Tuning a minibinder against a DUF3575 domain-containing protein

The target is a DUF3575 domain-containing protein from Bacteroidota.

Target sequence: MRIKWIIFVFFGLLGTKGFSQTDKETTRKTDYLTFQTGFIVDGYNSLGVRTFFEYQRDLMKNWQYGISYEHSRHFGFFMTDQLYDLNSNLSQLSINGYYKLNLIKDRLFWTGGLGLGALHVNWDDNDSFGATINASLTLNIRVTKRLYFESSPLIVLIPFNRIYYSPMNIDHFDNFYAFTFFPFGIKVKL

Starting binder sequence: SKEEEKVYEEAIEFFAKLRKKLLKLMEEDDEIKKENAKKLLFIADRFSEHYVLKLPSASPKDKKEIAKKIKKVMKGLTKDYQDIVNN

All structures and effects described here come from computational predictions of the binding interface, not from measurements.

Trial 1. After K39G/E49D, is the binder predicted to attach better than the starting design?

Result: No, far less well. In the binder's second helix, K39 hydrogen-bonds to target N45, and E49 rests against target P167. Glycine removes the lysine side chain and tends to loosen helices, while aspartate shortens the acid's reach. The variant cannot be placed reliably on the target, and either replacement could be responsible. The starting design remains the current lead.

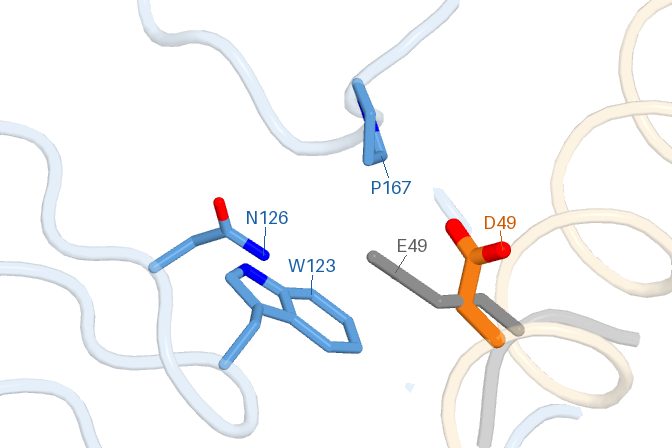
Binder E49D near target W123, N126 and P167, with the old side chain gray, the new one orange and target residues blue. Each close-up shows one of several predicted models, with close polar atoms joined by dashes; the description keeps to bonds found in a majority of the models.

Trial 2. For predicted binding, is G76T/D80R an upgrade or a downgrade?

Result: A large downgrade. From the binder's third helix, both the G76 backbone and D80 hydrogen-bond to target Y84, and D80 also lies against target M79. No dependable binding arrangement emerges afterward. Added bulk near the target tyrosine, the reversed charge, or both may be the cause.

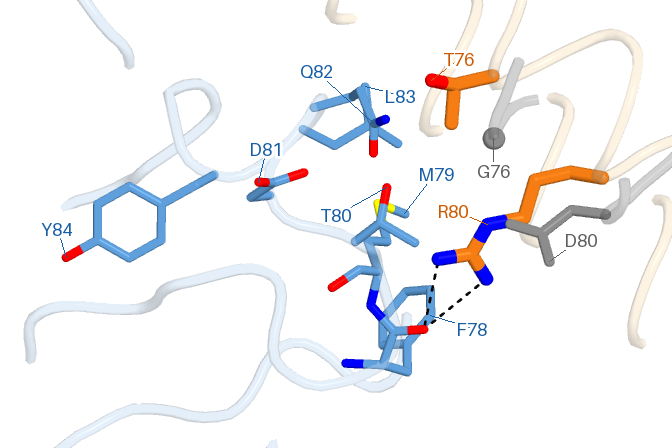
Binder G76T/D80R beside the target stretch from F78 to Y84.

Trial 3. Which label fits the predicted effect of H50K: beneficial, detrimental or neutral?

Result: Neutral. Binder H50, in the second helix, hydrogen-bonds to target D124, and lysine turns this into a salt bridge. Elsewhere, binder F42 loses touch with target S166. Pairing opposite charges brings no net gain here, so the current lead keeps histidine.

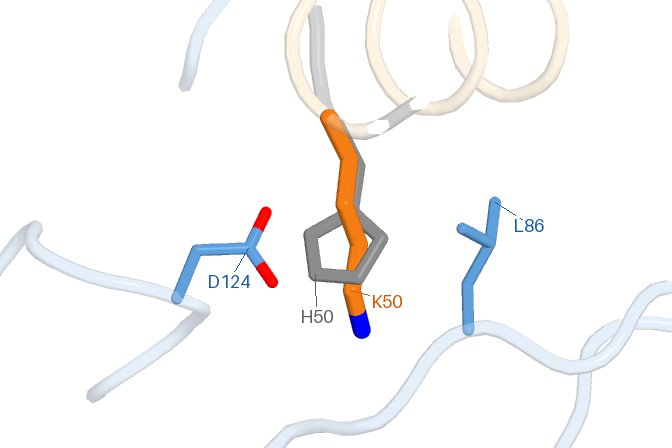
Binder H50K with target L86 and D124.

Trial 4. After L40I/L41I, how well is the binder expected to bind?

Result: Probably less well than before. Binder position 40 meets target M79 with either side chain, and position 41 goes from no stable contact to grazing target I170. These contacts do not explain the loss. Isoleucine branches close to the backbone and may suit the second helix less well than leucine.

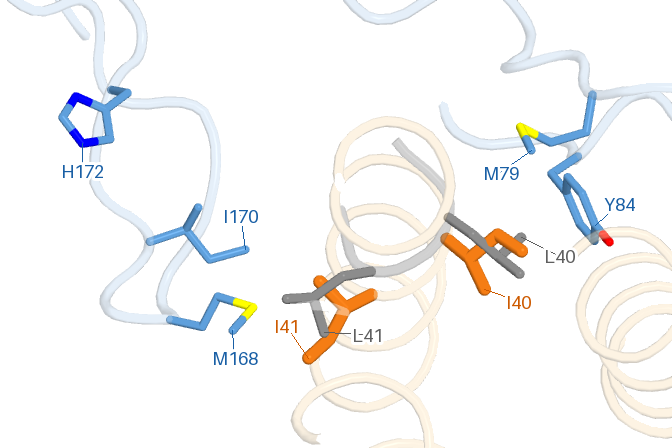
Binder L40I/L41I with target M79, Y84, M168, I170 and H172.

Trial 5. If we introduce D80E, does predicted binding go down?

Result: No, it holds steady. The longer acid still lies against target M79, but hydrogen-bonds to target T80 instead of Y84 and sits near the like charge of target D81. Binder E49 also gains contact with target W123. The bond from position 80 to target Y84 therefore seems replaceable, though D80E is not carried forward.

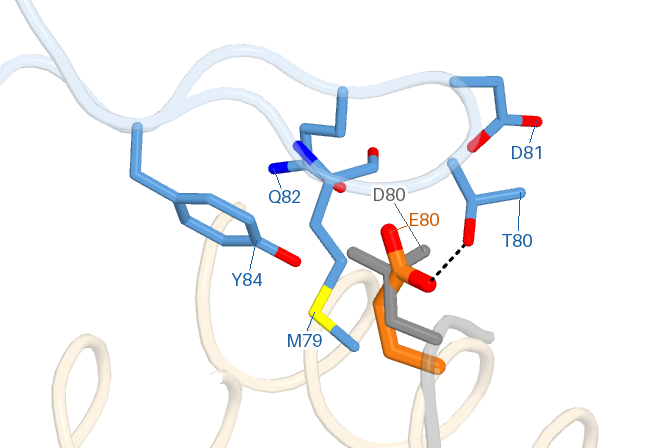
Binder D80E with target M79, T80, D81 and Y84.

Trial 6. Should I43M/D80M be considered a predicted downgrade from the current lead?

Result: Yes, a severe one. Binder I43, in the second helix, nestles among target F77, M79 and Y84, a hydrophobic patch suited to a compact nonpolar side chain. Methionine is longer and more flexible, and at binder position 80 it also removes the acid. The variant finds no convincing fit, and the two effects cannot be separated.

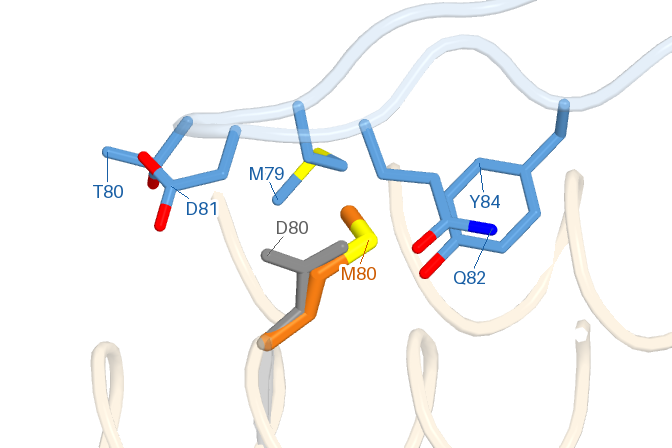
Binder D80M, laid onto the earlier design's pose, with target M79, D81 and Y84.

Trial 7. After K69N/L77N, is the binder predicted to attach better than before?

Result: No, much less well. In the binder's third helix, K69 forms a salt bridge with target D85, while L77 presses against target Y84 and hydrogen-bonds to it through the backbone. Asparagine supplies neither a positive charge nor much nonpolar surface. Either loss could explain why the modelled binder no longer settles into a clear position.

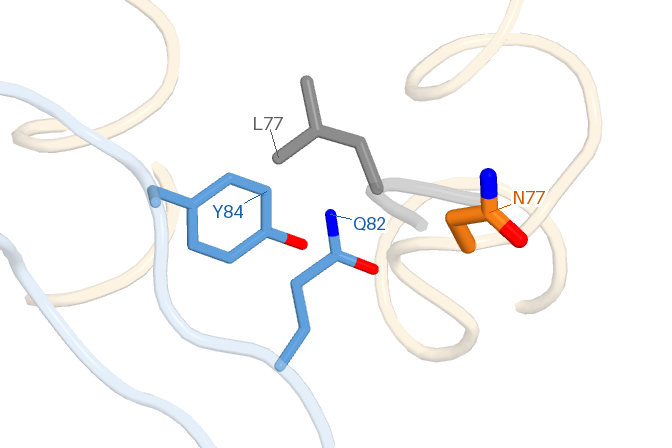
Binder L77N, overlaid on the earlier design's pose, with target Q82 and Y84.

Trial 8. For predicted binding, is L40S/L77M an upgrade or a downgrade?

Result: A downgrade. Binder M77 preserves both the contact and the backbone hydrogen bond with target Y84. At binder position 40, small, polar serine only brushes target M79, which leucine lies against. That thinner hydrophobic contact is the likelier cause, although neither replacement is tested alone.

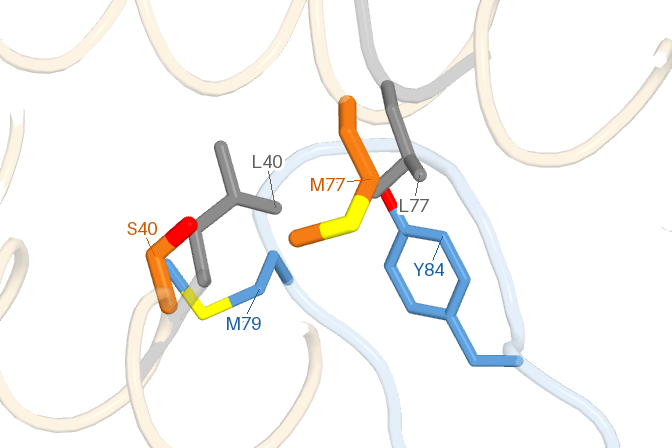
Binder L40S/L77M with target M79 and Y84.

Trial 9. Is D80F best labelled beneficial, detrimental or neutral for predicted binding?

Result: Strongly detrimental. This replacement alone leaves the binder without a reliable placement. Although target M79 is a hydrophobic neighbor, a phenyl ring is bulky and cannot make the hydrogen bonds that aspartate makes to target Y84 or glutamate to target T80. The site appears to favor an acid that can accept such bonds.

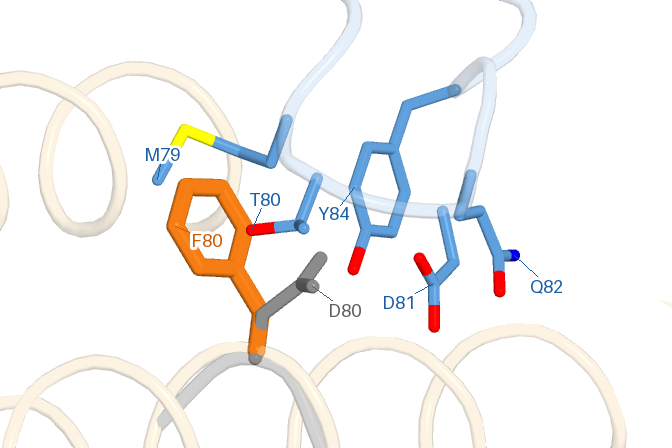
Binder D80F, superimposed on the earlier design's pose, with target M79, T80 and Y84.

Trial 10. After V73A/D83S, how well is the binder expected to bind?

Result: Probably better than before. Both positions lie in the binder's third helix. Alanine contacts target Y84 more lightly than valine does. Serine removes a negative charge close to target D81 and just reaches target T80, while binder H50 gains contact with target L86. Relief of repulsion is a plausible explanation, but the gain belongs to the pair. V73A/D83S becomes the current lead.

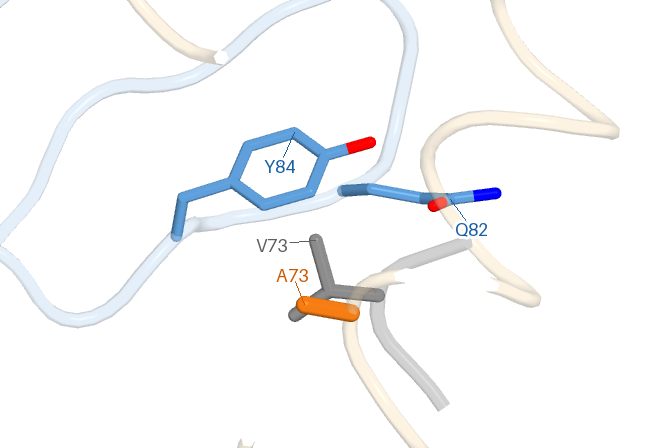
Binder V73A with target Q82 and Y84.

Trial 11. If we add K38I/F47Y, does predicted binding go down?

Result: No, it stays about level. In the binder's second helix, position 38 shifts its contact from target F173 to H172. Binder F47 only skims target L86, whereas tyrosine lies against both L86 and Y84. Binder R46 also gains a salt bridge with target D124. Extra contacts need not mean a better design, and the pair is left behind.

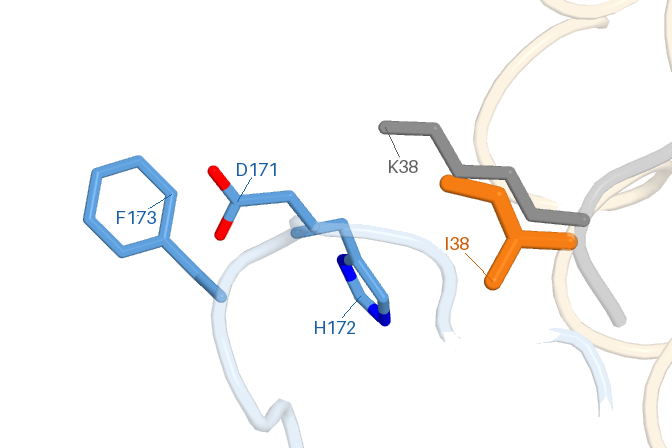
Binder K38I with target D171, H172 and F173.

Trial 12. Does E49T/K54E count as a predicted downgrade from the current lead?

Result: Yes, a downgrade. Binder E49, despite sitting near acidic target D124, hydrogen-bonds to target N126 and touches P167. Binder K54, farther along the second helix, grazes target D124 and D125. Neither new residue holds a contact, perhaps because threonine is too short and glutamate is repelled. Binder F42 loses target Y165, and binder H50 loses target L86 and its hydrogen bond to D124. A new salt bridge from binder R46 to target D124 does not compensate.

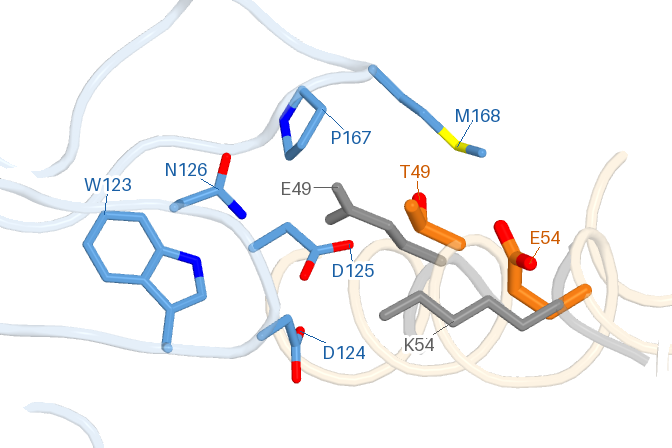
Binder E49T/K54E with target D124, D125, N126 and P167.

Trial 13. After F42Y/H50F, is the binder predicted to attach better than before?

Result: No, less well. Binder F42, in the second helix, sits among the target rings Y44, F77 and Y165. Tyrosine loses the last of these, possibly because its hydroxyl fits poorly. Binder F50 gains target W123 but cannot hydrogen-bond to D124, and binder R46 loses its bond to the target N87 backbone. Either replacement may contribute.

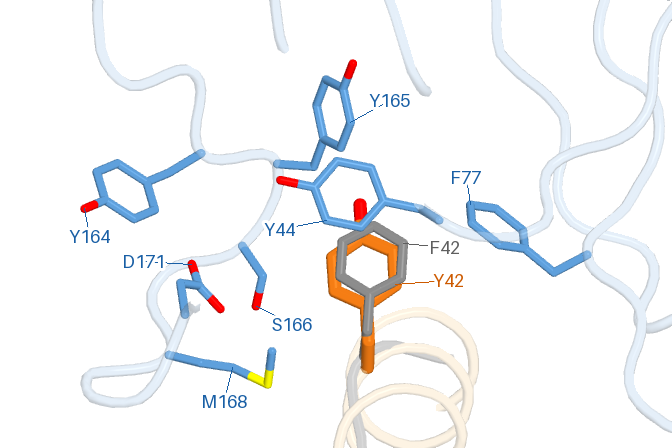
Binder F42Y with target Y44, F77, Y165 and S166.

Trial 14. For predicted binding, is L18I/E35L an upgrade or a downgrade?

Result: An upgrade. Binder positions 18 and 35, in the first and second helices, have no lasting contact with the target before or after, so direct contacts do not explain it. Elsewhere, binder K38 gains contact with target H172, and binder K79 forms a salt bridge with target D81. The helices may be seated a little differently. Both replacements join the current lead.

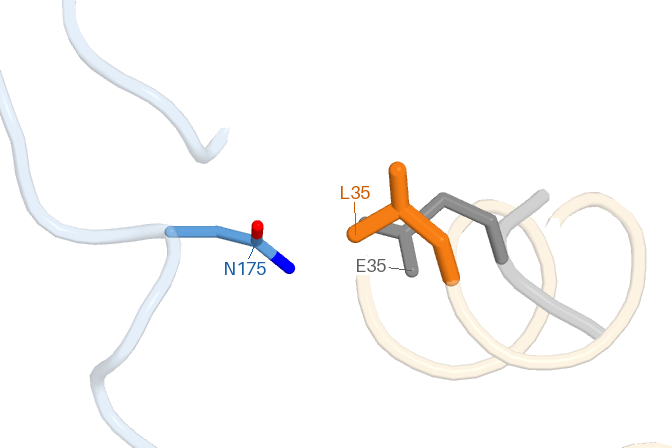
Binder E35L with target N175.

Trial 15. Which label suits the predicted effect of I43Y/R46Y: beneficial, detrimental or neutral?

Result: Highly detrimental. Binder R46 stretches from the second helix along target L86, W123 and P167, hydrogen-bonding to target S88 and the N87 backbone. Tyrosine is unlikely to reproduce that flexible reach and polar tip, and a ring replacing binder I43 may crowd target F77, M79 and Y84. Together they yield no trustworthy complex.

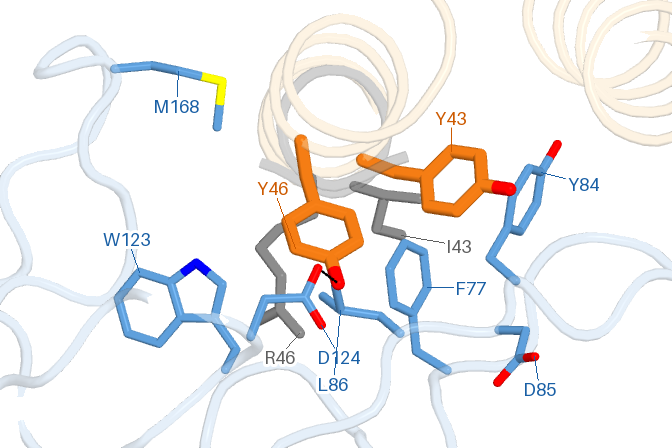
Binder I43Y/R46Y with target F77, Y84, L86 and W123.

Trial 16. After K39G/I43P, how well is the binder expected to bind?

Result: Probably far less well. In the current lead, K39 touches target Y44 and hydrogen-bonds to the target G43 backbone, while binder I43 occupies the hydrophobic patch. Glycine and proline replace these side chains and, a turn apart, may also disrupt the second helix. The variant has no well-defined position on the target.

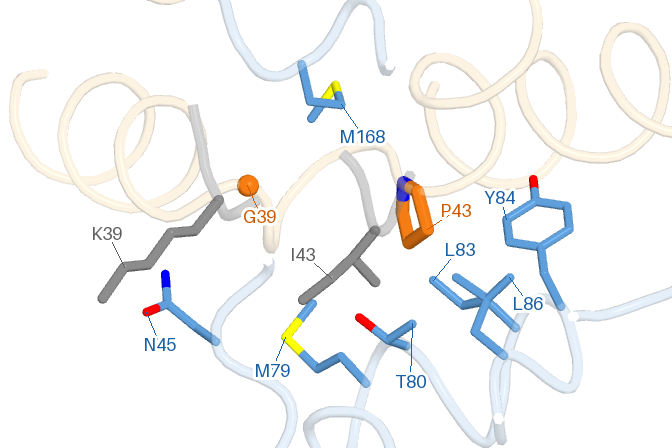
Binder K39G/I43P with target N45, M79 and Y84.

Trial 17. If we introduce H50Q, does predicted binding go down?

Result: No, it goes up. Glutamine keeps contact with target L86 and D124 and adds W123, without histidine's hydrogen bond to D124. Binder M26 and K38 now reach target M168, binder K39 meets target N45, and binder E49 no longer sits close to target D124. The contacts gained in trial 14 disappear. A flexible, uncharged polar side chain may suit this partly hydrophobic, partly acidic site better than histidine or lysine. H50Q is carried forward.

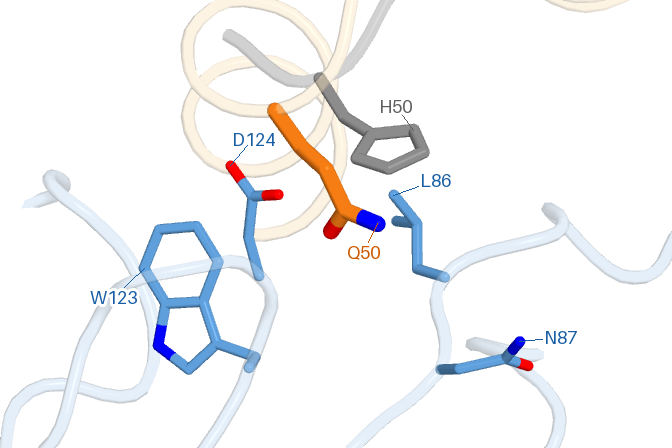
Binder H50Q with target L86, N87, W123 and D124.

Trial 18. Should Y51N/D80Y be considered a predicted downgrade from the current lead?

Result: Yes, a large one. Binder Y51, in the second helix, leans on target L86 and hydrogen-bonds to the target D85 backbone, while binder D80 bonds to target Y84 and the D81 backbone. No credible docking remains after the change. Asparagine may be too short, and trial 9 suggests that a ring at binder position 80 could do this much harm alone.

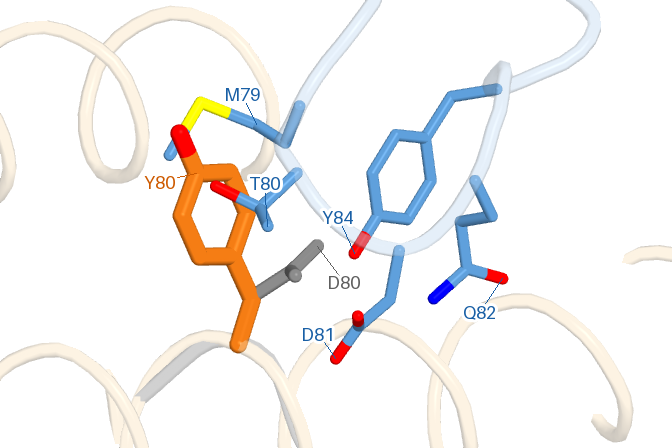
Binder D80Y, laid onto the earlier design's pose, with target M79, D81 and Y84.

The best design overall comes from trial 17 and carries L18I/E35L/H50Q/V73A/D83S. It is predicted to bind far better than the starting design, with a confidently modelled interface.

Final binder sequence: SKEEEKVYEEAIEFFAKIRKKLLKLMEEDDEIKKLNAKKLLFIADRFSEQYVLKLPSASPKDKKEIAKKIKKAMKGLTKDYQSIVNN

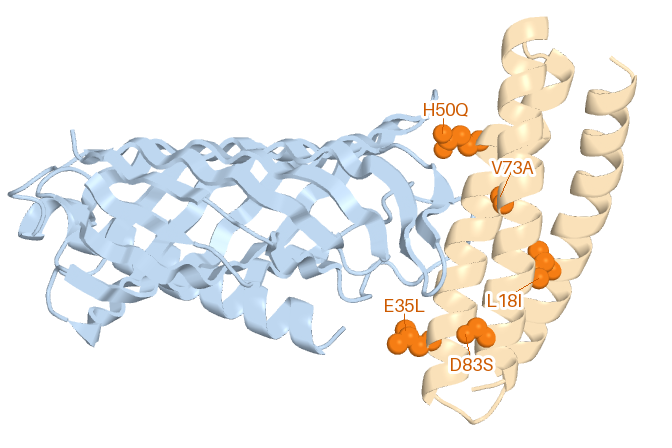
The whole final complex, with the target pale blue, the binder pale orange and side chains that differ from the start as orange spheres.

The predictions favor a binder whose second helix presents a closely fitted hydrophobic face: L40 against target M79, F42 among target Y44, F77 and Y165, and I43 against target F77, M79 and Y84. Along that helix, the best design keeps a long arginine at 46 to reach target S88, aromatic rings at 47 and 51 against target L86, glutamate at 49 by target P167, and lysine at 54 facing target D124 and D125. In the third helix, it keeps K69 opposite target D85, with a small G76 and a nonpolar L77 beside target Y84. Most of these preferences are inferred from paired replacements. The most direct evidence favors glutamine at binder position 50 and an acid at 80.

The predictions argue against a ring at binder position 80 and, less directly, against glycine or proline in the second helix, larger side chains at 43, serine at 40 and an acid at 54. They favor keeping the hydrophobic center intact and adjusting its surroundings, including a neutral serine at binder position 83 together with alanine at 73.